# A nanobody against a DUF2624 protein from Eubacterium

The target, a DUF2624 domain-containing protein from Eubacterium, or possibly one domain of it: MENNIDDILKDKAFDCMDDKNKQELKELCIKMQGKSVEEALPFLMSYSGRLKNSKCTKSEKQAIIKILLSQLNDNERKQIMKFLKIMGM

The starting nanobody (VHH): QVQLVESGGGLVQPGGSLRLSCAASGFTISDALSSWVRQAPGEGFEWVSSIFRGGDTYDGDSAKGRFTTSRDDAKNTLYLQMSNLQPEDTGVYYCATFYRDSGGNLYLSWGQGTQVTVSS

Predicted complex (target, then binder):
Amino acid sequence: MENNIDDILKDKAFDCMDDKNKQELKELCIKMQGKSVEEALPFLMSYSGRLKNSKCTKSEKQAIIKILLSQLNDNERKQIMKFLKIMGM
Amino acid sequence: QVQLVESGGGLVQPGGSLRLSCAASGFTISDALSSWVRQAPGEGFEWVSSIFRGGDTYDGDSAKGRFTTSRDDAKNTLYLQMSNLQPEDTGVYYCATFYRDSGGNLYLSWGQGTQVTVSS
């Protein structure tokens, strides 16, 4: 996953993000790598709050969140995804 | 059997205070990650706050400066102390908990919610 982040961020879905925001997303991906829900949730909730105020579309915001969640192990990712879906994210 | 039961909601005037409770059974609340979320009529859910195993809390924008999340480990109960309540705080408040079984598997549970109404 980490090896693909630069290529993933070139995708059209991330055009709503400038280079500074893309670099911040990369750094957050590194921080979240292999983290448990206990370690990841504060960063996810804080970052999703910032995304609410961005120019990104709903589908673009969902793509960004999905990349962050892909850094977690499968069980952690599954349970956080359930929570975020309930939250409308 | 895991259960979460919220209580303590009610009708309060603007500026008032309420303490919500979330009684947990079937797991140890101090070992879990718990969150308060709320839903206003006709709207989606909003994250209010989270409390972690060590007791550290993280607050959403709506809670900062007004709401305090805490836990009583002896009673296995989560609390949300709300102050300076305003009409926009009206909604159903839920506790949602990530807990682990003995094998380390993570689960998410929700309660049925408690109604908070702020009206003059």

The site was largely helical. One stretch of the target supplied V37, E38, L41, P42 and M45, and another ran from N75 and E76 to F83, I86 and M87, placing acidic side chains beside a hydrophobic surface. The nanobody met it with all three CDR loops and several framework residues. Numbering is sequential along each chain and follows no antibody scheme.

Structures and mutational effects alike were inferred by computation, and none was measured. Each variant was compared with the working design, the best up to that point.

## CDR1 and the region around target L41

When L33Y and R100Q were made together, the nanobody was predicted to bind far worse. In CDR1, L33 had rested against target E38 and L41, while R100 in CDR3 had formed salt bridges with target E38 and E76. The variant had no reliable pose, and the added bulk could not be separated from the lost charge.

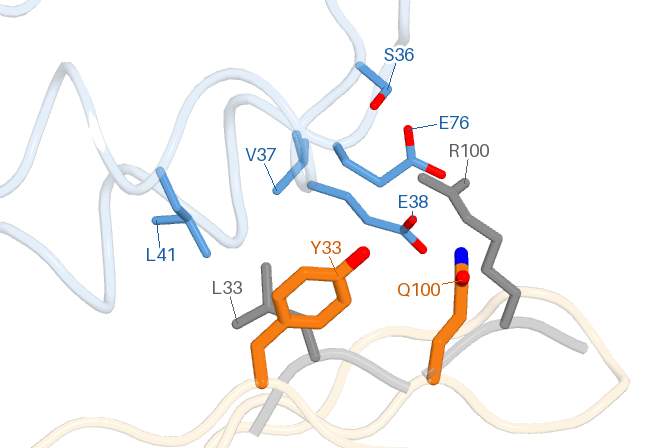
L33Y and R100Q near target E38, L41 and E76, with old side chains in gray, new ones in orange and target residues in blue. In every panel, a dashed line is a polar contact in that particular model; the description keeps to bonds found in a majority of the models.

As for S35R, also in CDR1, the nanobody ended up with weaker predicted binding. Serine had only grazed target L41, and arginine yielded no dependable pose. A long, charged side chain probably fitted poorly beside this hydrophobic surface.

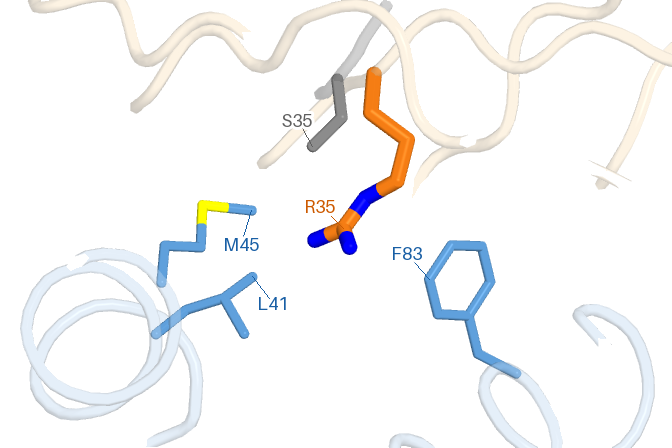
S35R with target L41, M45 and F83.

## Along CDR3

Predicted binding by the N105K variant resembled that of the working design. Asparagine and lysine both merely brushed target N75, suggesting a peripheral position. The mutation was not kept.

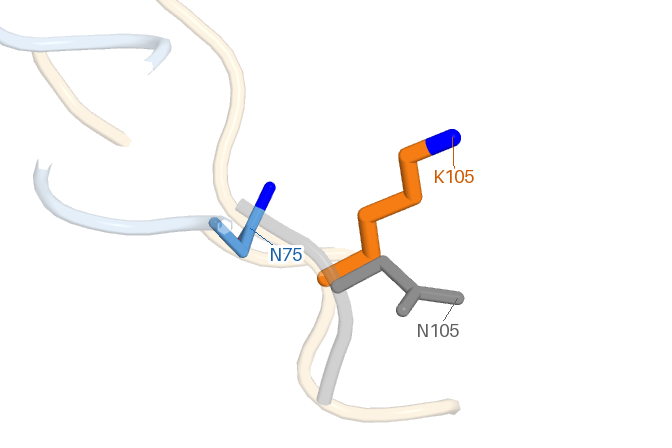
N105K beside target N75.

With F98A, the nanobody was expected to bind worse. The ring had lain against target V37, L41, Q79 and F83, spanning both stretches of the site. Alanine presumably left that space unfilled, and no pose could be assigned with confidence.

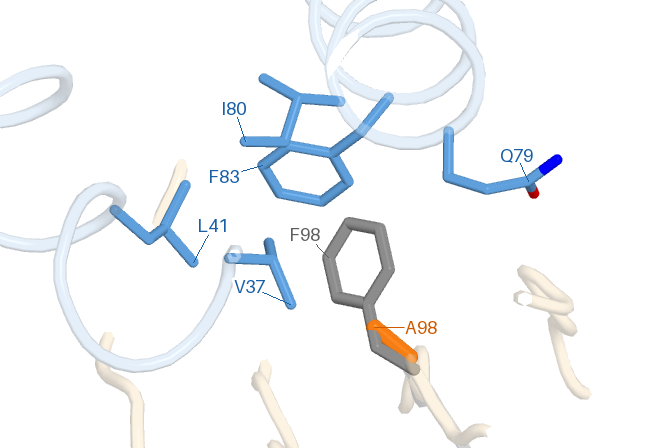
F98A laid onto the earlier design's pose, among target V37, L41, Q79, I80 and F83.

As for Y107Q, predicted binding improved, and the mutation was carried forward. Tyrosine had hardly reached target Q79, and glutamine made no persistent contact. Elsewhere, binder F52 lost its packing against target E38, and binder F98 its packing against target V37. These changes did not explain the gain.

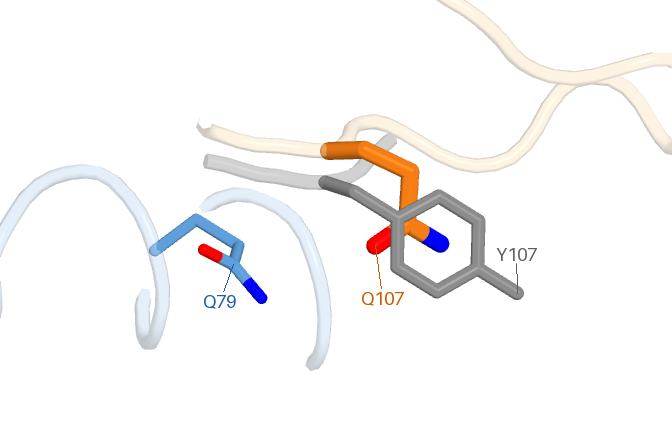
Y107Q near target Q79.

Computed binding by the R100Y variant trailed that of the working design. Salt bridges to target E38 and E76 gave way to a hydrogen bond with E76. Binder R53 paired with E38 instead, and binder F98 regained target V37, but this apparently did not make up for losing a cation that reached both carboxylates.

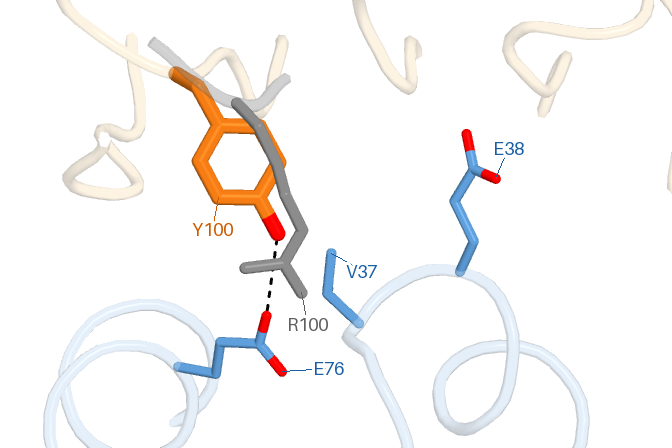
R100Y with target V37, E38 and E76.

When L106S was made, predicted binding fell steeply. Leucine had packed against target V37 and E76, with its backbone hydrogen-bonded to target N75. Serine produced no trustworthy pose, suggesting that the nonpolar side chain helped seat this part of the loop.

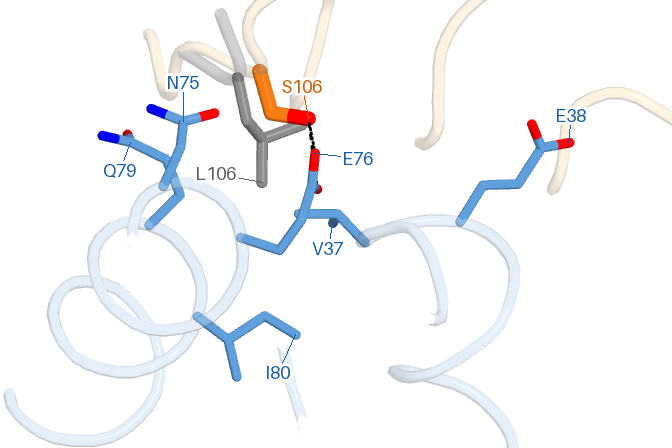
L106S with target V37, E38, N75, E76, Q79 and I80.

As for R100K, the nanobody ended up binding worse in the prediction. Lysine retained the charge but held no steady contact with the target. Arginine's longer reach and broad guanidinium group, which donates hydrogen bonds in several directions, probably let it engage target E38 and E76 together.

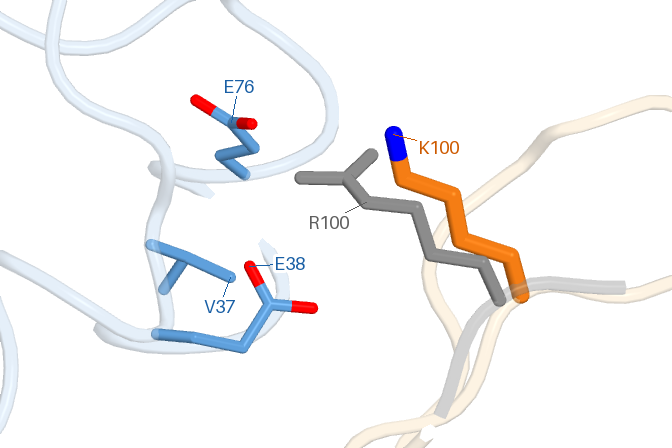
R100K with target V37, E38 and E76.

## CDR2 and the region around target P42

Predicted binding by the F52T variant surpassed that of the working design, and T52 was retained. Phenylalanine had packed against target P42, whereas threonine only skimmed E38 and P42. Meanwhile binder L33 gained contact with target P42, and binder Y58 with target F43. The smaller residue may have let its neighbors settle closer.

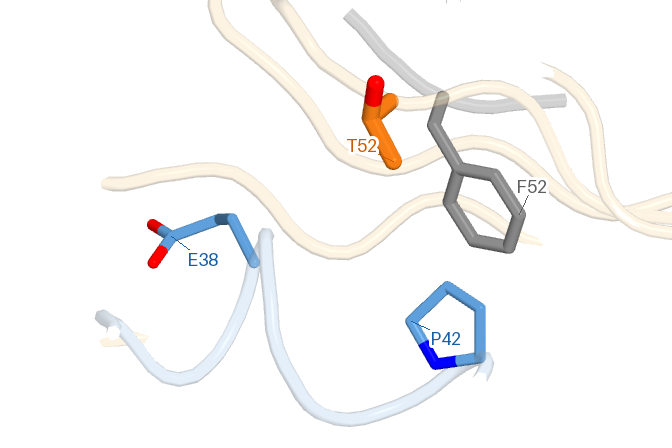
F52T beside target E38 and P42.

When Y58V in CDR2 was combined with L108Y in CDR3, the nanobody was predicted to bind about equally well. Valine preserved the packing against target P42 and F43. Tyrosine at 108 kept target F83 and added K82, but the backbone hydrogen bond to target Q79 disappeared. Binder T52 also reached target E39. Gains and losses may have cancelled, and neither mutation was kept.

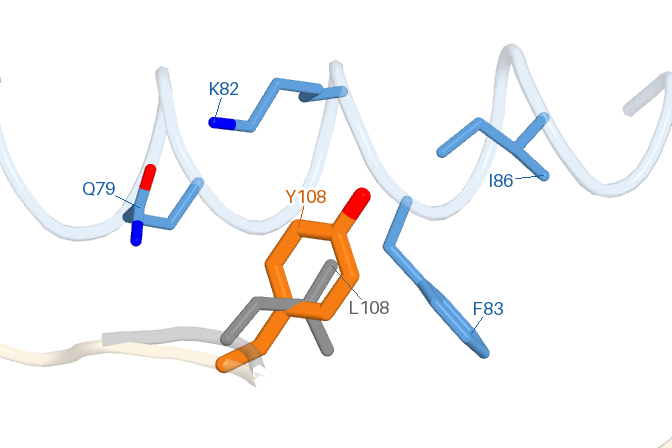
L108Y with target Q79, K82, F83 and I86.

## Between the two stretches of the site

As for L33V with F98M, predicted binding stayed about the same, and the pair was set aside. Valine kept target E38 and P42 while trading L41 for E39. Methionine kept target L41, I80 and F83 while trading Q79 for E38. Binder L108 gained target K82, and binder W110 lost target F83. In this combination at least, a flexible hydrophobic chain seemed able to replace the ring.

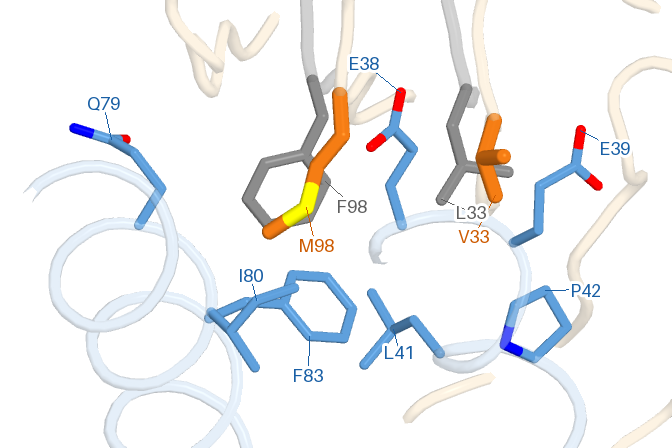
F98M and L33V with target E38, E39, L41, P42, Q79, I80 and F83.

Computed binding by the R100E variant fell far behind that of the working design. Both salt bridges vanished, glutamate found no stable partner, and the pose shifted. Binder Y58 lost target F43, and binder F98 lost target I80. Repulsion from target E38 and E76 was the likely cause.

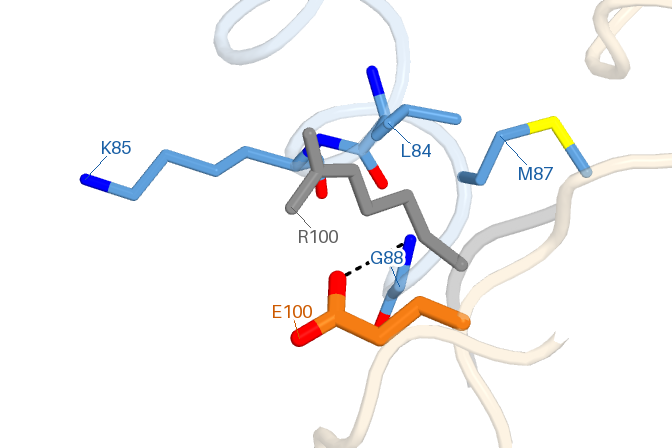
R100E, with the old binder laid onto the new pose and target L84, K85, M87 and G88 drawn.

When R100Y was tried again, now alongside T52, predicted binding declined. Tyrosine once more hydrogen-bonded to target E76 while binder R53 took up target E38, and binder L33 moved from target P42 to V37. The preference for arginine thus persisted after the change in CDR2.

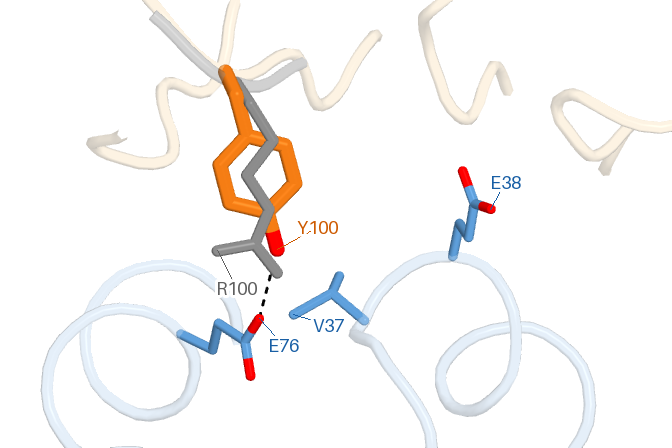
R100Y with target V37, E38 and E76.

As for L106G, the nanobody ended up with much weaker predicted binding. Packing against target V37, E76 and I80 was lost, and the backbone hydrogen bond switched from target N75 to Q79. In the shifted pose, binder F98 exchanged target L41 and I80 for V37 and E38, and target I86 passed from binder F45 to L108. As with serine, removing leucine's bulk appeared to unseat the loop.

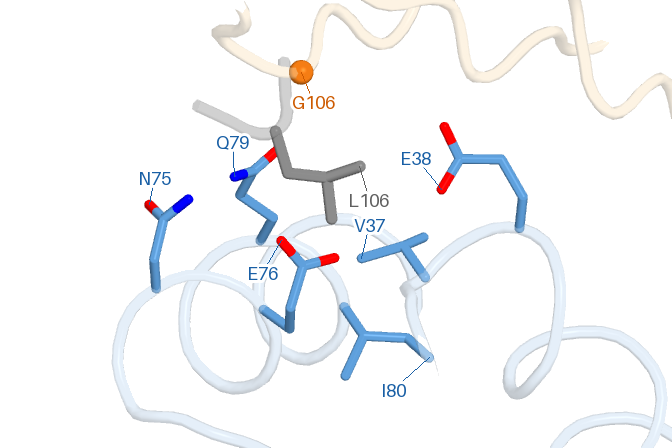
L106G with target V37, E38, N75, E76, Q79 and I80.

Predicted binding by the variant carrying S50N and L106V trailed that of the working design. In CDR2, serine had packed against target P42, whereas asparagine only grazed L41, P42 and M45. Valine at 106 preserved the bond to target N75 and the contacts with V37 and E76, but touched Q79 instead of I80. Binder L33 lost target P42, and binder Y58 lost target F43. Either mutation could have been responsible.

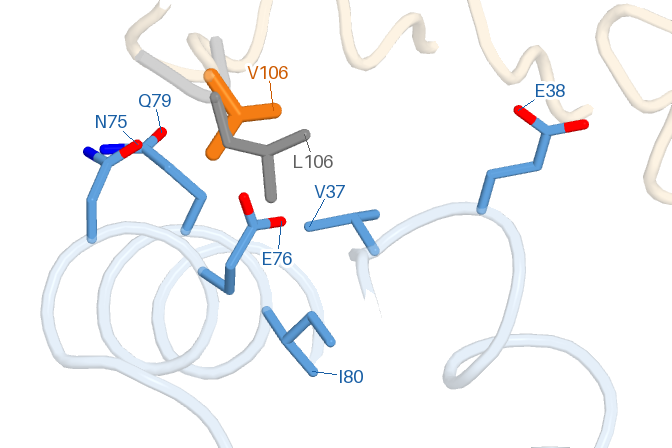
L106V with target V37, E38, N75, E76, Q79 and I80.

When F98A was repeated with Q107 and T52 in place, the nanobody was predicted to bind far worse. The ring had been covering target L41, Q79, I80 and F83, and without it there was again no reliable pose. The interface still seemed to depend on a large side chain here.

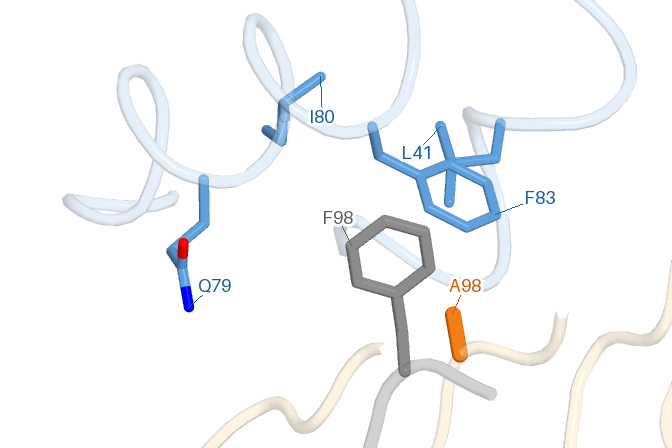
F98A with target L41, Q79, I80 and F83.

As for F98Y, predicted binding was about as before, and phenylalanine stayed. Tyrosine retained target L41, Q79 and F83, exchanged I80 for V37, and hydrogen-bonded to the backbone of Q79. However, binder R100 and L106 both lost contact with target E76, perhaps offsetting the new bond.

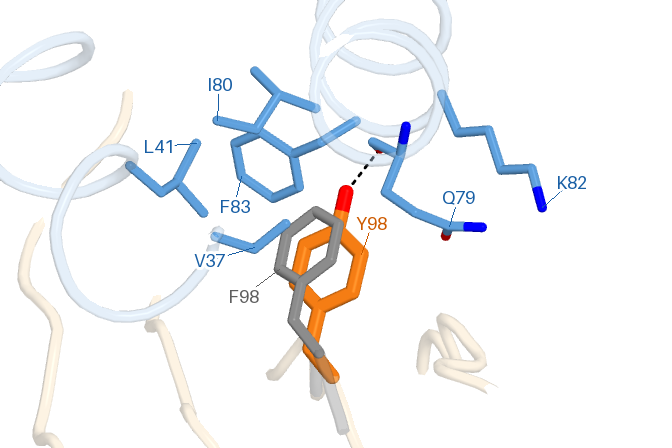
F98Y with target V37, L41, Q79, I80, K82 and F83.

Predicted binding by the variant carrying L33V and N105R surpassed that of the working design, and both mutations were kept. Valine retained target E38 and L41 and exchanged P42 for V37. Arginine, like asparagine before it, scarcely touched target N75. Neither mutation was tried alone, and the contacts did not reveal the source of the gain.

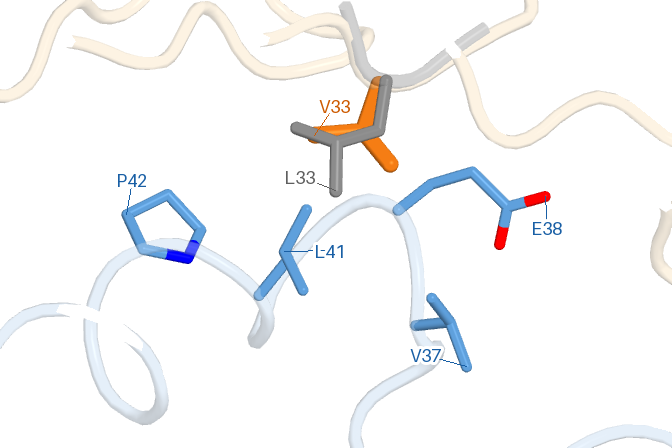
L33V with target V37, E38, L41 and P42.

## The interface as a whole

The best design overall carried L33V, F52T, N105R and Y107Q: QVQLVESGGGLVQPGGSLRLSCAASGFTISDAVSSWVRQAPGEGFEWVSSITRGGDTYDGDSAKGRFTTSRDDAKNTLYLQMSNLQPEDTGVYYCATFYRDSGGRLQLSWGQGTQVTVSS

It was predicted to bind far better than the starting nanobody, although its modelled interface was only moderately certain.

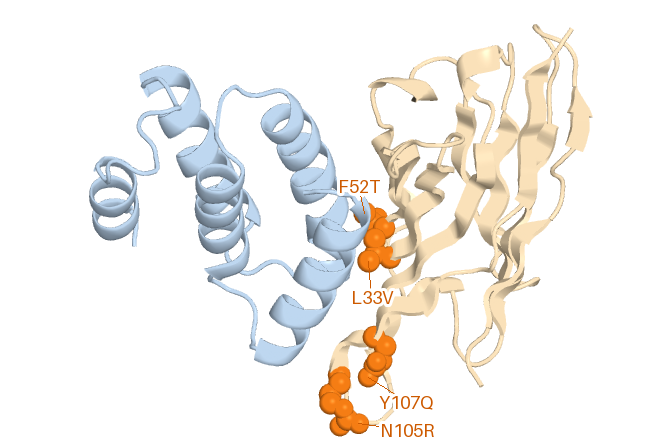
The final complex, with the target in pale blue, the binder in pale orange and the side chains that differ from the start as orange spheres.

The predictions favored three anchors in CDR3. Position 98 needed a large, mostly nonpolar side chain against target L41 and F83, with phenylalanine and tyrosine comparable and methionine tolerated alongside V33. Position 100 needed arginine to bridge target E38 and E76. Position 106 was best served by leucine over target V37, E76 and I80, with its backbone bonded to N75.

Around these anchors, binder F45 and W110 covered the hydrophobic patch at target F83, I86 and M87, and binder W47 lay against target M45, although these framework residues were never varied. The predictions preferred the smaller threonine to phenylalanine at binder position 52 and glutamine to tyrosine at 107, while V33 and R105 were supported only as a pair. They argued against small residues at 98 or 106, arginine at 35, and every tested replacement of R100, especially an acid facing the target's two glutamates.